Substitutions in a nanobody against a BolA family regulator

The target was a BolA family transcriptional regulator from the Erythrobacter/Porphyrobacter group, possibly a single domain of it. The site lay across helices and their adjoining loops. Nothing was measured in the lab: every structure and outcome here is a computed prediction.

Target sequence: MPMTASQIEEAILTALPGARVELTDLAGDDDHWAATVTAPQFAGLSRVAQHKLVYNALGGRMGGVLHALQVTTVVPK

Starting nanobody: DVQLVESGGGLVQPGGSLRLSCAASESISNLLLVAWYRQGPGEQRELVAVIFSNGNTIYADSVKGRFTISRDNAKNMVYLLMSNLRPEDTAVYYCNRGFRSPWGQGTQVTVSS

Backbone model:
Amino acid sequence: MPMTASQIEEAILTALPGARVELTDLAGDDDHWAATVTAPQFAGLSRVAQHKLVYNALGGRMGGVLHALQVTTVVPK
Amino acid sequence: DVQLVESGGGLVQPGGSLRLSCAASESISNLLLVAWYRQGPGEQRELVAVIFSNGNTIYADSVKGRFTISRDNAKNMVYLLMSNLRPEDTAVYYCNRGFRSPWGQGTQVTVSS
């Protein structure tokens, strides 16, 4: 079952309060997403660690379809 | 609501070790993650380490290889084992379930030569 934009945003914000999440539905199908996540928690983490934090926030549900989510991480300021 | 209480801080010399404890008021087995944070003097709170319910871990670059986060679900505890401590590790350390309020009192770690 694909996740809605609200479900994806909620999962990310649960793990990363204060983050800003910008989602684009790449195909209009609630299944292929581009997410830009801006979070202060990323400071001091490598890019790999930043991505790992986002993917683990989704509880592995998106992990089974990792190729369907494009993630860009941004350290604020 | 799960309450998390930090303990185990203290004064240590550079190169020393210390284990912080994070005691939970209820079962931690259903929490998505528990994380350790720290806030040094005049600094913003920063992420140190994360442990997820599936056992995956994440570490800040500044502590990778020196700190180990672990959990004991039977005791409802999360630990941060800090080794090879440096003066820049001096901070109040907090544990939290995903950066969410409320924050605890924290536990002070002071590394002083």

Numbering runs sequentially along each chain, not by an antibody scheme. At the start, the binder's CDR2 lay against the target helix carrying K52, L53 and N56. Binder L32 and L33 of CDR1 touched target A57 and A15, while framework L47 and D61 met the target's G44–S46 loop. Substitutions always refer to the binder.

The I58L/F99Y mutant ranked worse than the starting design. Binder I58 had rested against target L45, K52 and L53, while F99 in CDR3 only grazed target P17. Leucine moves the side chain's branch point and tyrosine adds a hydroxyl, but the mutant could not be placed reliably, so neither could be singled out.

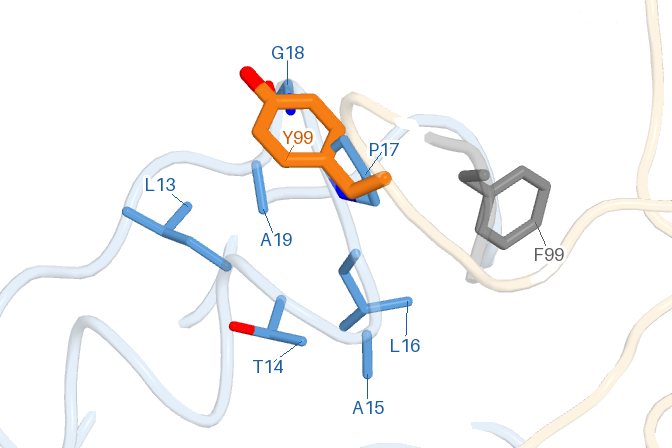
F99Y overlaid on the earlier pose near target T14, A15 and P17, with the old side chain gray, the new one orange and target residues blue. In every panel, a dashed line is a polar contact in that particular model; the discussion ignores those that don't recur across predictions.

For L32A/G98E/F99Y, predicted affinity was lower. Alanine shortened the side chain that had met target A57, and glutamate put a charge where glycine had skimmed target T14 and P17. Either might have hurt, as might the tyrosine, and the binding position was too uncertain to tell.

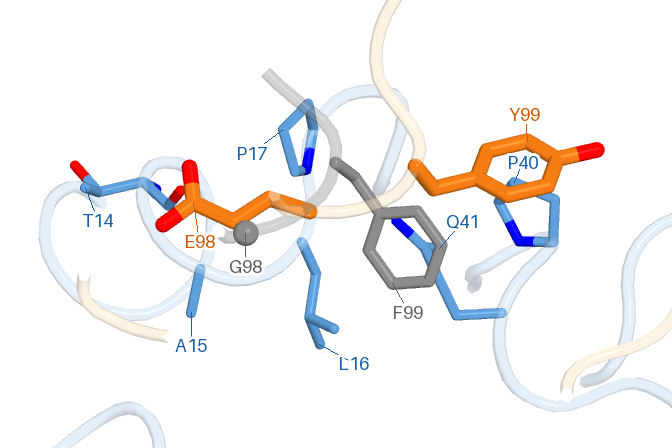
F99Y and G98E near target T14, P17 and Q41.

With F52Q/I58Q/F99Q, computed binding went down. Three hydrophobic side chains became polar amides, including F52 and I58, which had both covered target L53. No dependable pose emerged, but glutamine was plausibly a poor partner for that leucine.

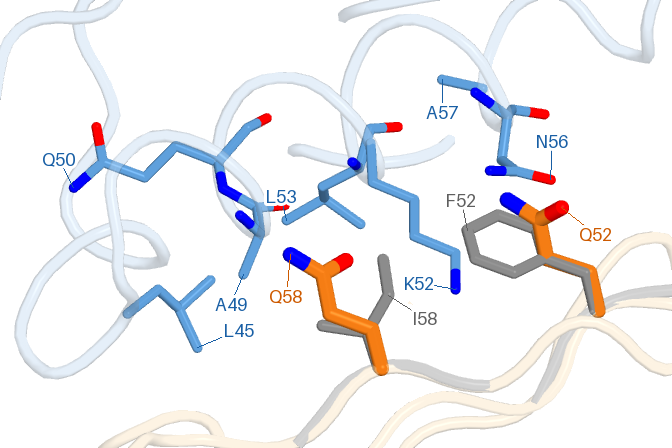
I58Q and F52Q overlaid on the earlier pose beside target L45, K52, L53 and N56.

The I58K/Y59A mutant ranked worse, and its placement was unresolved. Lysine brought a positive charge to a position between target leucines and next to target K52, a likely mismatch. Alanine also removed a ring that had lightly touched target L45.

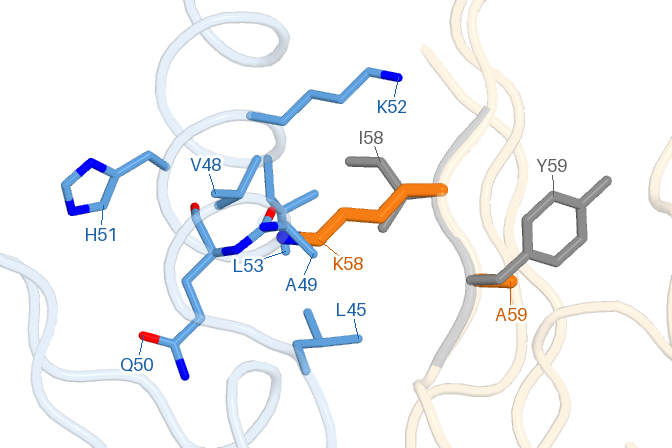
I58K and Y59A overlaid on the earlier pose near target L45, A49 and K52.

Predicted affinity was lower for L32A/G98I, which had no trustworthy pose. The leucine against target A57 was trimmed, and a bulky residue replaced the glycine near target T14 and P17. Lost packing or a constrained CDR3 backbone could each have contributed.

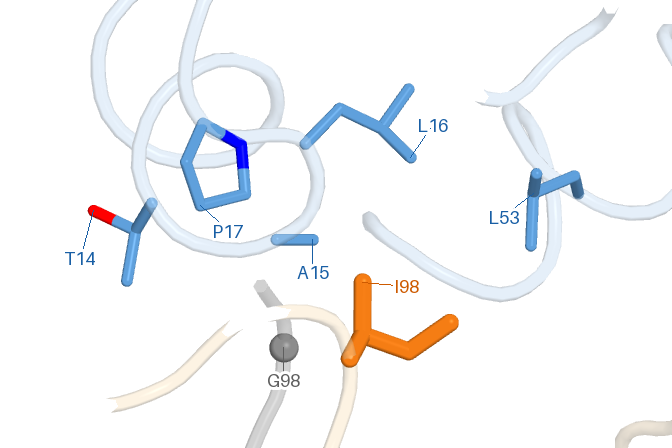
G98I near target T14, L16 and P17.

Computed binding went down with V50D/F99Y. Binder V50 had sat just within reach of target L53, so aspartate may have carried a charge into nonpolar surroundings. The complex was too uncertain to separate that from the tyrosine's effect near target P17.

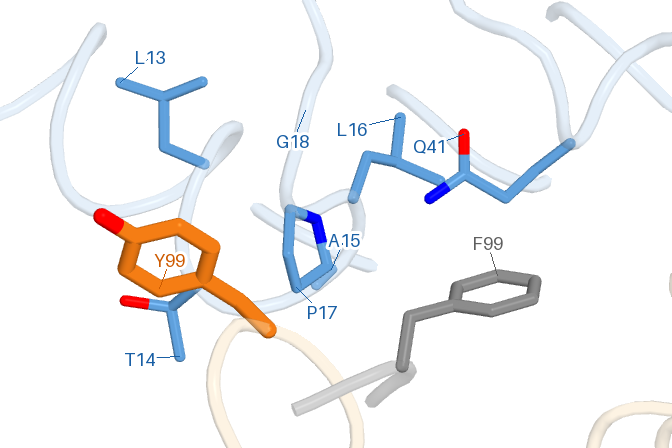
F99Y overlaid on the earlier pose near target L16, P17 and Q41.

L32V/T57P ranked worse than the start, with no settled pose. Valine offered less reach toward target A57. Binder T57 had made a backbone hydrogen bond to target K52, and proline, which lacks an amide hydrogen and restricts the backbone, may have disturbed it.

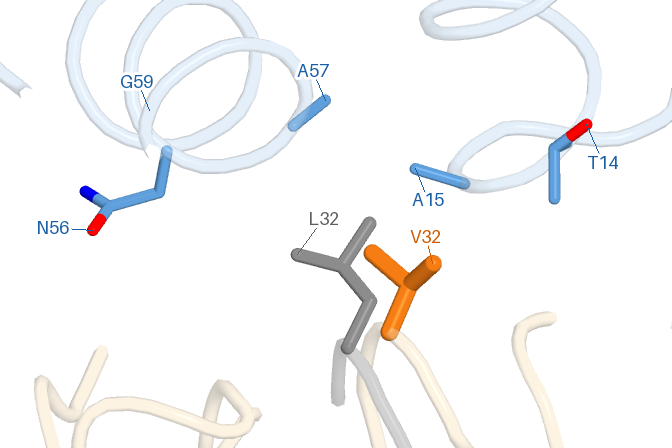
L32V near target A15, N56 and A57.

For N30S/N56I, predicted affinity was much higher, and this mutant became the best design so far. Position 30 had no persistent target contact as either residue. Binder N56 had hydrogen-bonded to and touched target N56; isoleucine gave up the bond but lay against both target N56 and K52. Nonpolar contact, perhaps with the lysine's hydrocarbon stem, was the likelier source of the gain, though N30S was not tested separately.

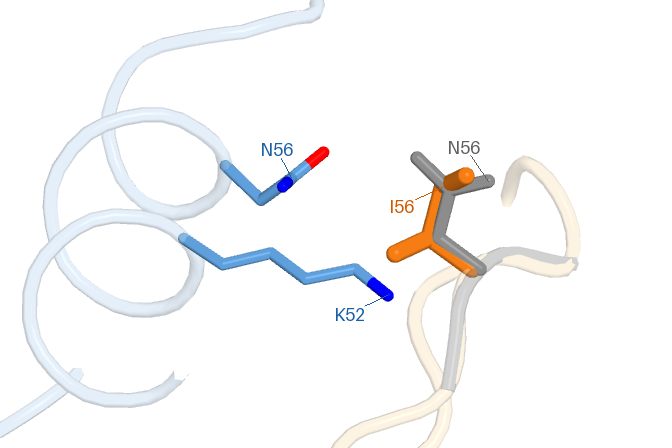
N56I beside target K52 and N56.

L32K/N54S/G98V ranked worse than the N30S/N56I design. Lysine stayed against target A57 and hydrogen-bonded to its backbone, valine pressed on target P17, and binder I58 picked up target L45. However, serine lost the light touch of N54 on target N56, and binder F99 lost a backbone hydrogen bond to target T14. The added contacts apparently did not repay the costs.

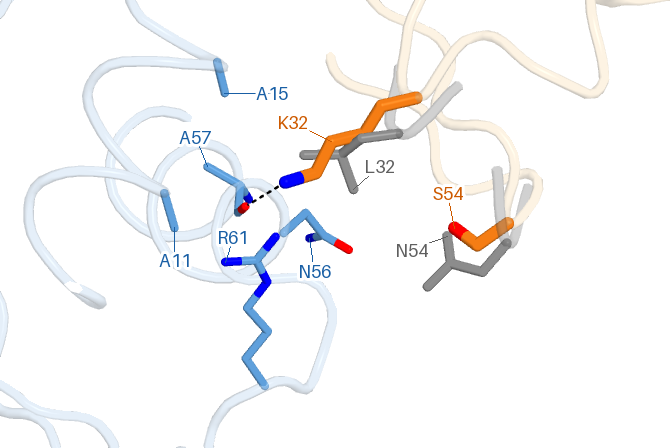
L32K and N54S near target N56, A57 and R61.

Computed binding went down for L32I/V50I. Position 50 rested on target L53 as either valine or isoleucine. At 32, isoleucine left target A57 and only brushed target T14, suggesting that leucine's shape fitted better, although the added bulk at 50 could also have mattered.

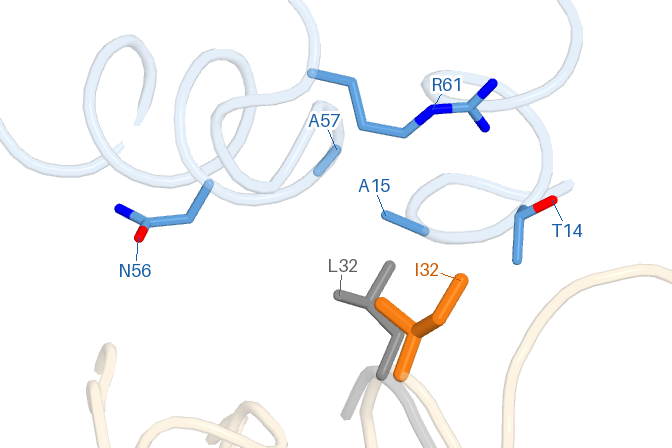
L32I near target T14, A15 and A57.

T57Y/Y59R/S101P ranked better and was carried forward. Tyrosine kept the backbone hydrogen bond to target K52, arginine retained only a faint contact with target L45, and position 101 stayed off the target. The larger changes lay elsewhere: binder F52 gained target A57, and F99 gained target L16 and Q41. Meanwhile binder L33 left target A15, and Y37 and L47 left target Q41. The nanobody may have settled slightly differently, but no single substitution explained the gain.

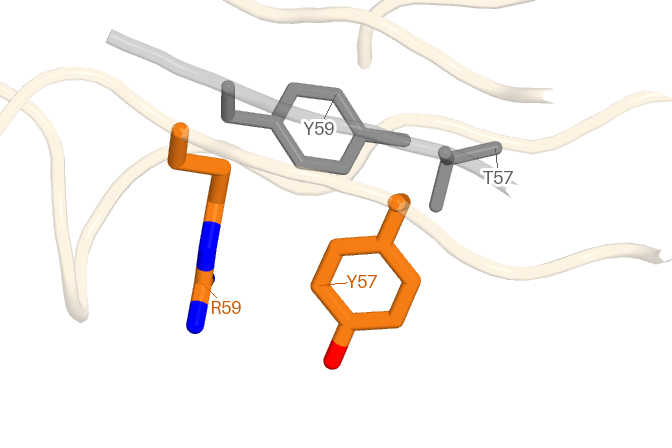
T57Y and Y59R, with no target residue close enough to be drawn.

Predicted affinity was far lower for I56N/F99R than for the best design so far, and no reliable pose remained. Binder I56, against target K52 and N56, reverted to asparagine. F99 by now nestled among target L16, P17, Q41 and L53, a largely nonpolar patch that probably suited a charged arginine poorly.

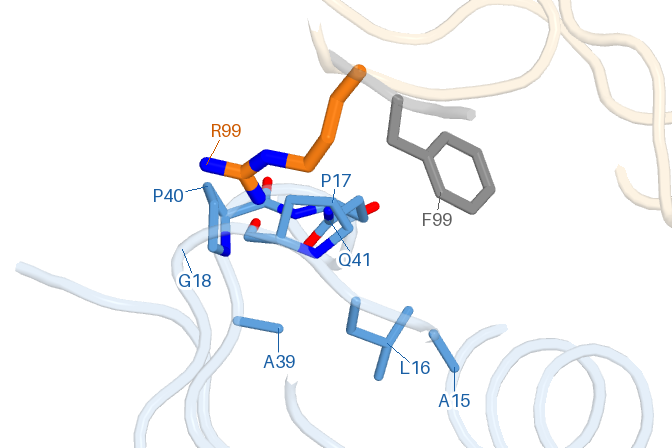
F99R overlaid on the earlier pose near target L16, P17 and Q41.

I56G/F99R ranked far worse and likewise could not be placed. Glycine left no side chain to cover target K52 and N56. Since this mutant and the previous one both lost I56 and F99 together, the cost could not be divided between the positions.

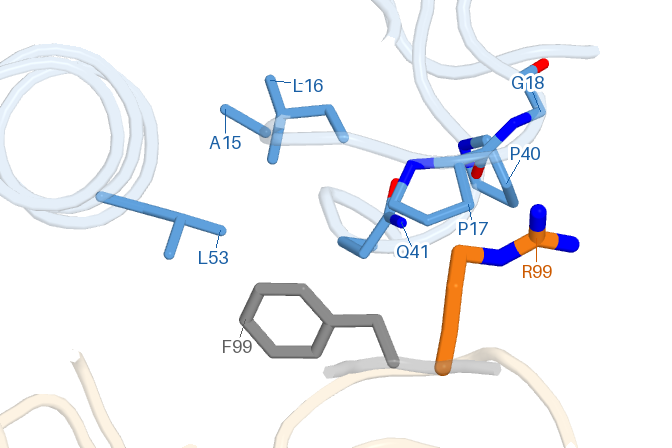
F99R overlaid on the earlier pose near target L16, P17, Q41 and L53.

With F52V/R100L, computed binding went down sharply and the pose became uncertain. The ring of F52 had spanned target L53, N56 and A57, a stretch probably too wide for valine. Binder R100 had leaned on target P17 and hydrogen-bonded to the backbone of target T14, which a leucine side chain cannot do.

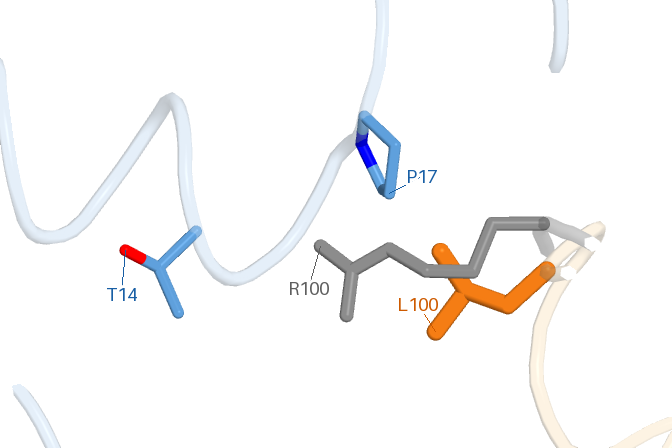
R100L overlaid on the earlier pose beside target T14 and P17.

The I58L/R100Y mutant ranked far worse, without a credible pose. Leucine kept the hydrophobicity of I58 but changed the shape presented to target L45, K52 and L53. Tyrosine replaced the flexible, charged chain beside target P17 with a rigid ring. Either could have spoiled the fit.

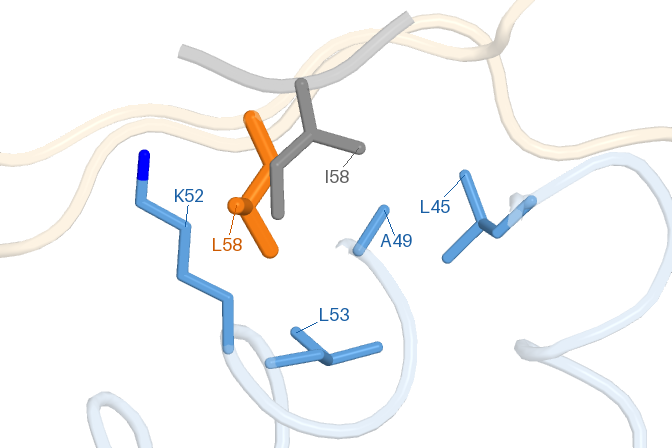
I58L among target L45, A49, K52 and L53.

Predicted affinity was much lower for L32Q/I58R/R100Y. Glutamine made the contact with target A57 polar, arginine put a positive charge by target L45, K52 and L53, and tyrosine again displaced R100. All were plausible liabilities, but the pose was too doubtful to show which mattered.

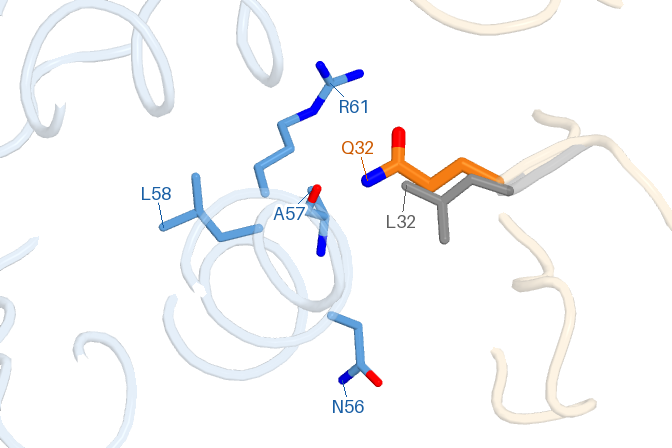
L32Q overlaid on the earlier pose near target N56, A57 and R61.

For I56V/R100K, computed binding went up, and both substitutions were kept. Valine, smaller but still branched and nonpolar, held the contacts with target K52 and N56. Lysine stayed on target P17 without the hydrogen bond to T14, so that bond appeared dispensable. The contacts did not account for the improvement.

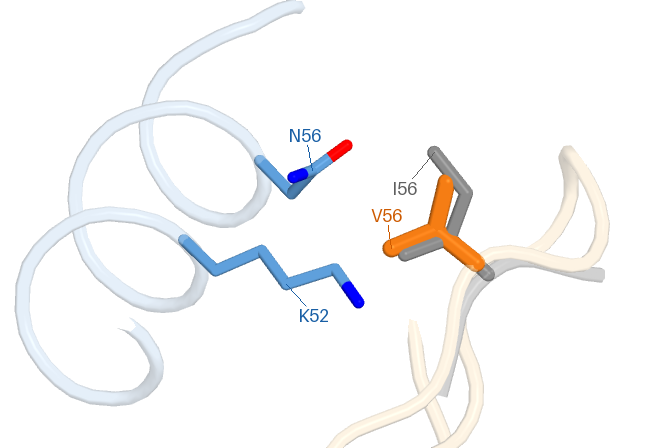
I56V beside target K52 and N56.

That mutant was the best overall. It carried N30S/N56V/T57Y/Y59R/R100K/S101P relative to the start and ranked far better, though its predicted interface was only moderately confident.

Final sequence: DVQLVESGGGLVQPGGSLRLSCAASESISSLLLVAWYRQGPGEQRELVAVIFSNGVYIRADSVKGRFTISRDNAKNMVYLLMSNLRPEDTAVYYCNRGFKPPWGQGTQVTVSS

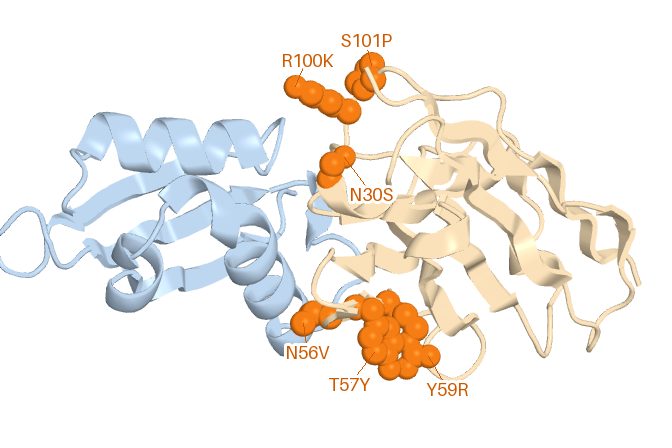
The final complex, with the target pale blue, the binder pale orange and side chains that differ from the start as orange spheres.

Overall, the predictions favored nonpolar cover around target L53: binder F52 across target L53, N56 and A57, I58 against target L45, A49, K52 and L53, and F99 among target L16, P17, Q41 and L53. They also favored a branched hydrophobic residue at binder 56 over target K52 and N56, leucine at 32 on target A57, and a long, positively charged chain at 100 beside target P17. Around this core, framework L47 met target Q41 and L45, while hydrogen bonds ran from binder N54 to target N56, from Y57 through the backbone to target K52, and from D61 to the backbone of target G44 and S46.

The predictions argued against polar or charged residues at binder 50, 52, 58 and 99, proline at 57, and leucine or tyrosine at 100. Every mutant that replaced L32, F52, I58, G98 or F99 ranked worse, even when the swap was conservative. Because substitutions always came in groups, these preferences remained inferences about individual positions.